# Nanobody swaps at the sheet face of CyaY

A tryptophan on a β-strand marked this site on the iron-sulfur cluster assembly protein CyaY, with aliphatic, polar and charged side chains spread around it. The binder was a 116-residue nanobody. All structures and binding outcomes here came from computation, and none was measured.

Target sequence: MDASAFEELAAKTLESLFEAIDDAIGDDADVDFDNGILTVELEDGRAYVVNKHAPNLQIWLSSPISGAAHFAFDEAIGAWLSTRGGETLMEVLNTEFSQIAGEQVSLS

Starting nanobody: EVQLVESGGGLVQPGRSLTLSCAASGFTSDLARVGWYRQAPGKQRELVAAILDENIYYADSVKGRFTISRDNAKNSIYLQMNSLRPEDTALYYCAAQDDDDEEEYWGQGTQVTVSS

Numbering is sequential along each chain, with no antibody scheme, and residues belong to the nanobody unless marked as the target's.

Round 1. All told, the variant with D53->N, N55->M and E102->S was predicted to bind far more weakly. In CDR2, D53 had hydrogen-bonded to target H53 and N55 to the backbone of target N35, while E102 in CDR3 had bonded to target H70, T83 and R84. The variant could not be placed reliably, leaving the costliest swap unknown.

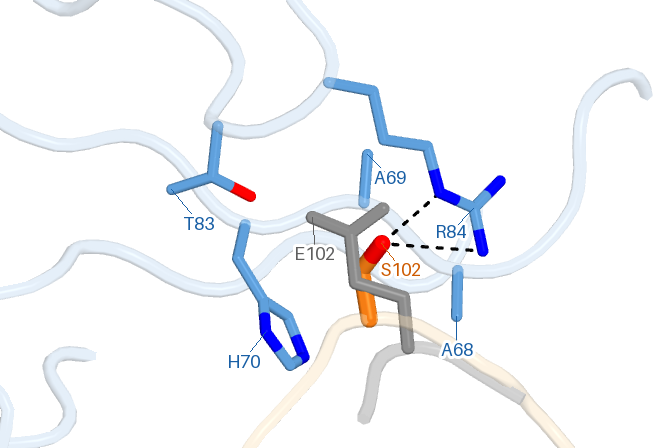
E102->S near target H70, T83 and R84, with the old side chain gray, the new one orange and target residues blue. Throughout, dashed lines are the polar contacts of just the one model drawn; some don't hold up in repeat predictions, and the text doesn't count them.

Round 2. Y57->N with D101->T seemed to diminish predicted affinity sharply. Y57 in CDR2 had rested on target T39, whereas D101 in CDR3 only grazed target H70. Losing the ring was a plausible cause, though no dependable pose supported this.

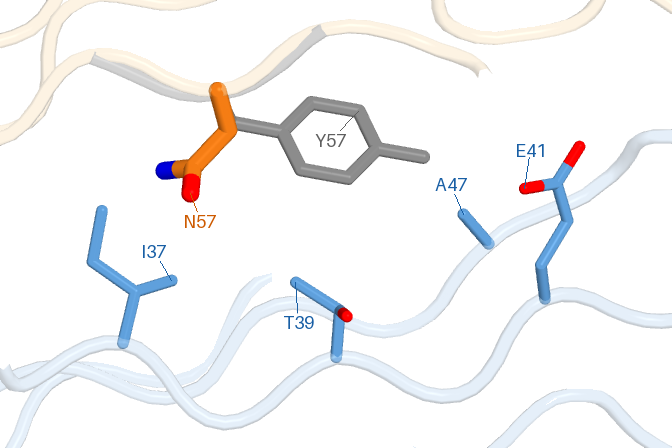
Y57->N, overlaid on the earlier design's pose, near target I37, T39 and E41.

Round 3. Applied to the best design so far, still the starting one, A32->G, D99->E and E102->F disfavored modelled binding. Glycine removed the CDR1 methyl that had touched target W60, glutamate lengthened a side chain bonded to target H53, and phenylalanine could not keep the salt bridge to target R84. The new pose was uncertain.

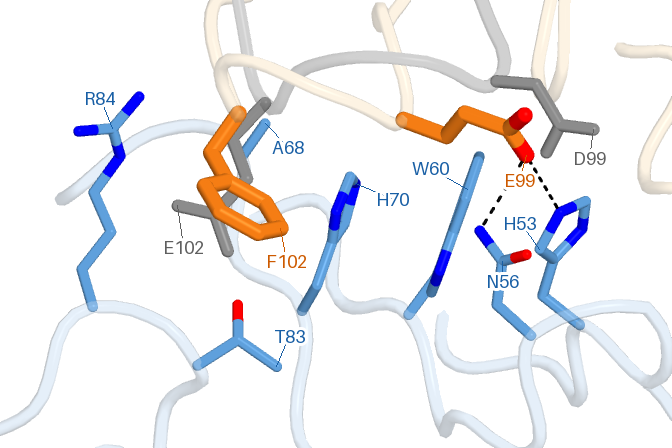
E102->F and D99->E near target H53, H70 and R84.

Round 4. Scoring R33->H, Y57->F and D99->I suggested poorer predicted binding. H33 still lay against target W60 but lacked arginine's hydrogen bond to target N51, and F57 stayed on target T39. I99 traded bonds to target H53 and N56 for contact with target P55, so lost polar pairing may have explained the decline.

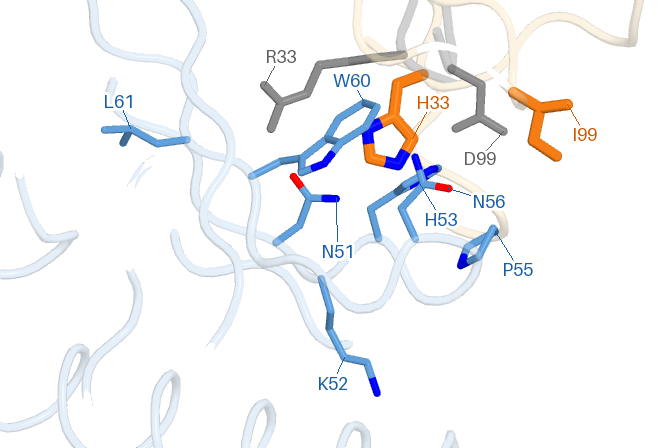
R33->H and D99->I near target N51, H53, P55 and W60.

Round 5. All told, the D53->T, D99->R variant was computed to bind much more weakly. Both aspartates had hydrogen-bonded to target H53. No reliable pose emerged, but a branched threonine and a long cation were probably poor substitutes beside that histidine.

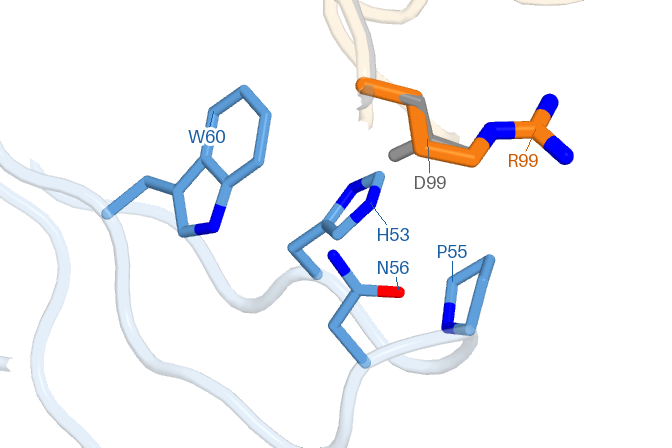
D99->R near target H53, P55 and N56.

Round 6. R33->N, Y57->K and E103->D appeared to lower modelled affinity. N33 kept the contacts with target N51 and W60, while K57 and D103 formed salt bridges to target D32 and R84. Elsewhere, D53 and Q97 lost their hydrogen bonds to target H53 and H70, perhaps outweighing the new charge pairs.

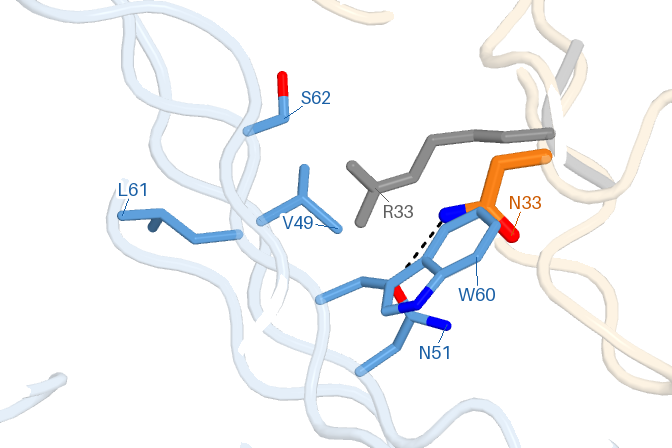
R33->N near target V49, N51 and W60.

Round 7. Applied to the starting design, R33->F and L52->I favored predicted binding, and both were kept. F33 gave up the bond to target N51 but nestled against target V49, W60 and S62. In CDR2, I52 stayed on target I37 and exchanged target V49 for N51. An uncharged ring probably suited this largely hydrophobic patch, although neither swap was tested alone.

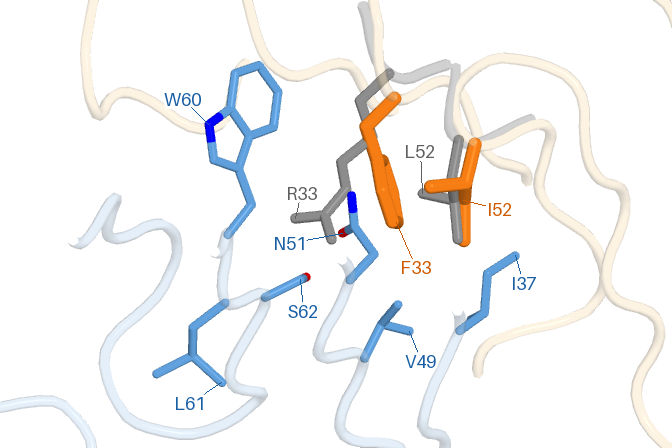
R33->F and L52->I near target I37, V49 and W60.

Round 8. Scoring D53->A, A59->L and D98->E on that new design pointed to far poorer predicted binding. Alanine could not keep the hydrogen bond to target H53. The other swaps enlarged residues that had only brushed the surface, A59 at target E41 and D98 at target W60 and H70. Without a trustworthy pose, the cause stayed open.

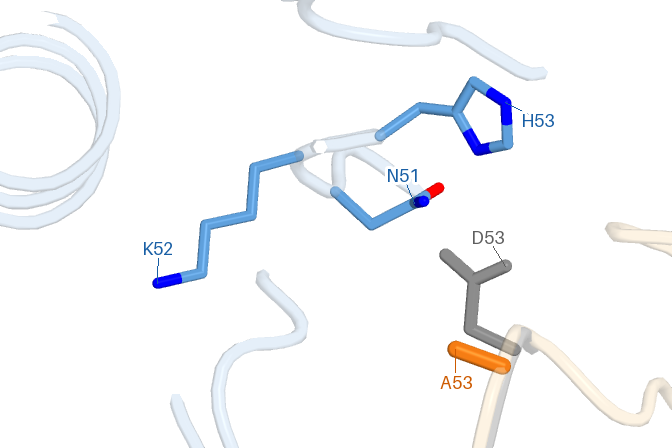
D53->A near target N51, K52 and H53.

Round 9. Overall, the Q97->T, E102->F variant was expected to bind far more weakly. Q97 in CDR3 had lain across target W60 and A68 and bonded to target H70, while E102 had paired with target R84. The variant had no clear placement, but threonine presumably lacked the reach and phenylalanine the charge.

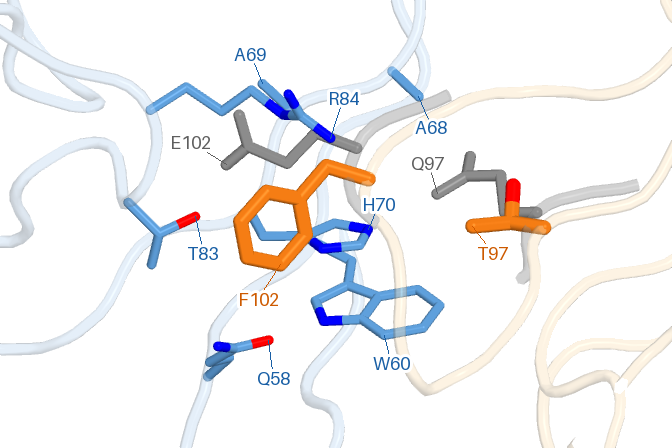
E102->F and Q97->T near target W60, H70 and R84.

Round 10. Y57->K, D98->S and E103->D seemed to enhance computed affinity, and all were carried forward. K57 replaced a hydrogen bond to target E41 with a salt bridge to target D32, still touching target T39. D103 preserved the bridge to target R84, and S98 remained peripheral. The same K57 and D103 had appeared in round 6, suggesting that their value depended on accompanying residues, such as the one at 33.

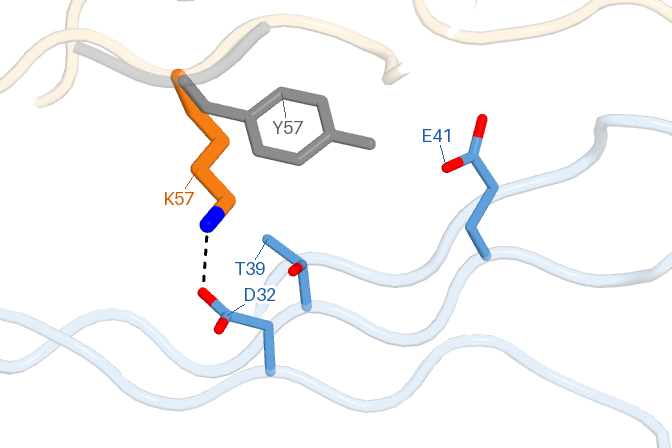
Y57->K near target D32, T39 and E41.

Round 11. Applied to the best design so far, K57->H, D99->Q and E102->L strongly disfavored predicted binding. H57 and L102 still touched the target but lost the salt bridges to target D32 and R84. Q99 leaned on target H53 without aspartate's hydrogen bond. Packing apparently could not replace these polar interactions.

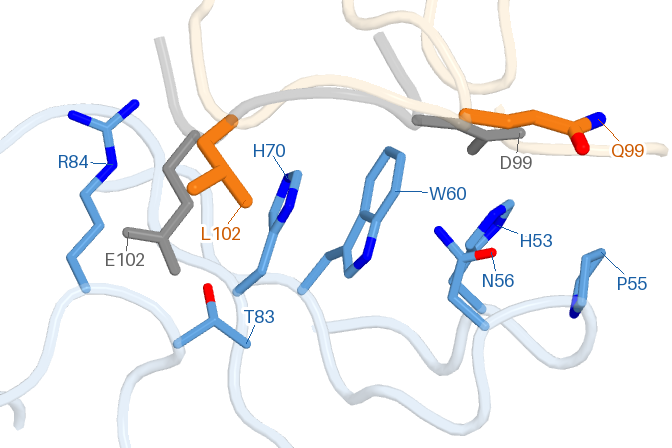
E102->L and D99->Q near target H53, T83 and R84.

Round 12. Scoring N55->H and Q97->N suggested weaker modelled binding. H55 retained contact with target N35 and I37. The shorter N97 kept target W60 and the bond to target H70 but no longer reached target A68, a small loss that may have contributed.

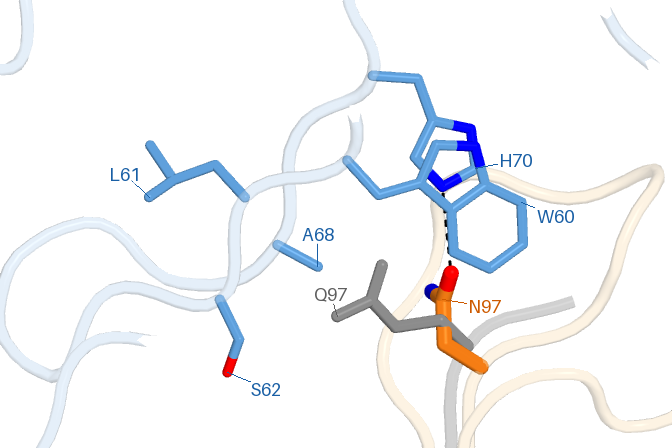
Q97->N near target W60, A68 and H70.

Round 13. All told, the Q97->Y, S98->F variant was predicted to bind more weakly. Y97 hydrogen-bonded to target S62 instead of H70, and F33 lost its own contact with that serine, hinting at crowding. F98 hardly engaged the target despite its size.

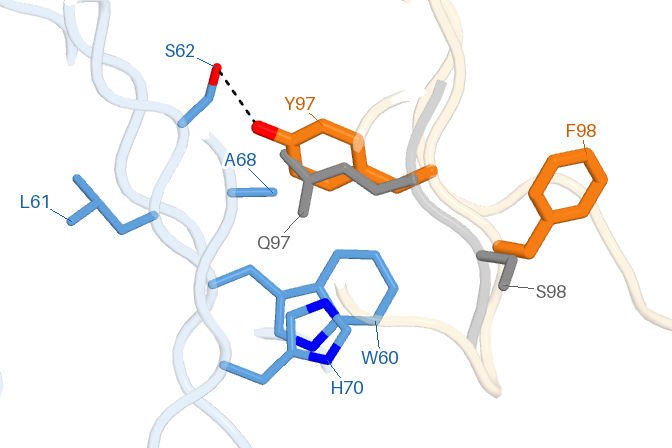
Q97->Y and S98->F near target W60, S62 and H70.

Round 14. N55->V with S98->R appeared to diminish predicted affinity. V55 held on to target I37 but left target N35, where an amide was perhaps the better neighbor. R98 found no firm partner, and E102 lost its packing against target T83.

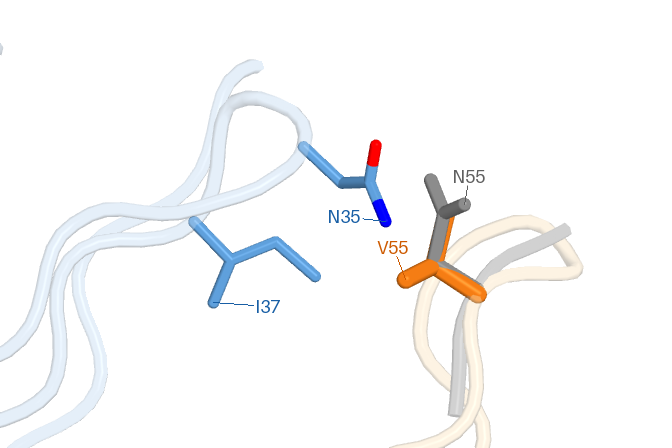
N55->V near target N35 and I37.

Round 15. Made on the best design so far, K57->N and Q97->H disfavored computed binding. N57 lost the salt bridge to target D32 and scarcely reached the surface. H97 covered target W60, S62 and A68 but made no bond to target H70. Either polar loss could have mattered.

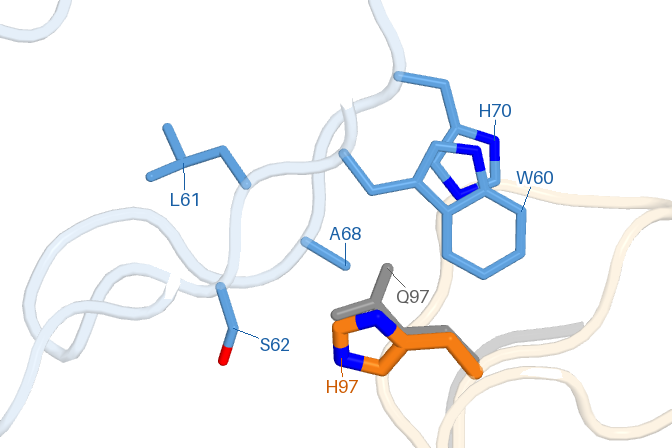
Q97->H near target W60, S62, A68 and H70.

Round 16. Scoring D53->N and I56->T suggested better predicted binding, and both CDR2 swaps were kept. N53 gave up the bond to target H53, and position 56 had no steady contact before or after, so local contacts did not explain the gain. Elsewhere, D60, D99 and D101 gained hydrogen bonds to target E41, N56 and R84, respectively, while E102 lost its bonds to target T83 and its packing on target H70.

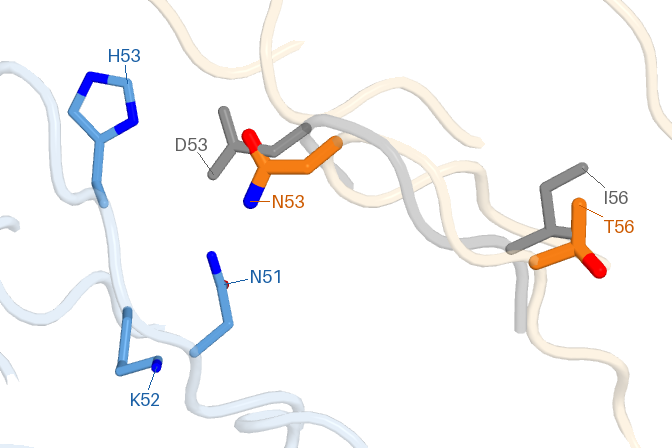
D53->N and I56->T near target N51, K52 and H53.

The round 16 design was the best overall, with a confidently modelled interface and far better predicted binding than the start. It carried R33->F, L52->I, D53->N, I56->T, Y57->K, D98->S and E103->D.

Final nanobody: EVQLVESGGGLVQPGRSLTLSCAASGFTSDLAFVGWYRQAPGKQRELVAAIINENTKYADSVKGRFTISRDNAKNSIYLQMNSLRPEDTALYYCAAQSDDDEDEYWGQGTQVTVSS

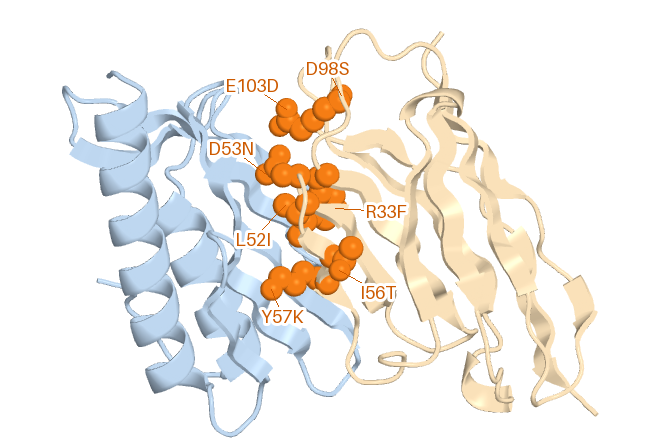
The final complex, with the target pale blue, the nanobody pale orange and side chains changed from the start as orange spheres.

For this target, the predictions favored a hydrophobic center: a small A32 and an aromatic F33 against target W60, with an aliphatic I52 on target I37. Around it they favored matched polar partners, namely an amide at 55 by target N35, lysine at 57 for target D32, glutamine at 97 spanning target W60, A68 and H70, and aspartate at 99 for target H53 and N56. They also favored acids at 102 and 103 near target R84, with D103 holding that salt bridge in the final model.

The predictions disfavored every variant that replaced N55, Q97, D99 or E102, or put a larger residue at 98. Position 53 tolerated asparagine in one combination, but variants with alanine or threonine there fared much worse. Because swaps always came in groups, these preferences were inferences from combinations.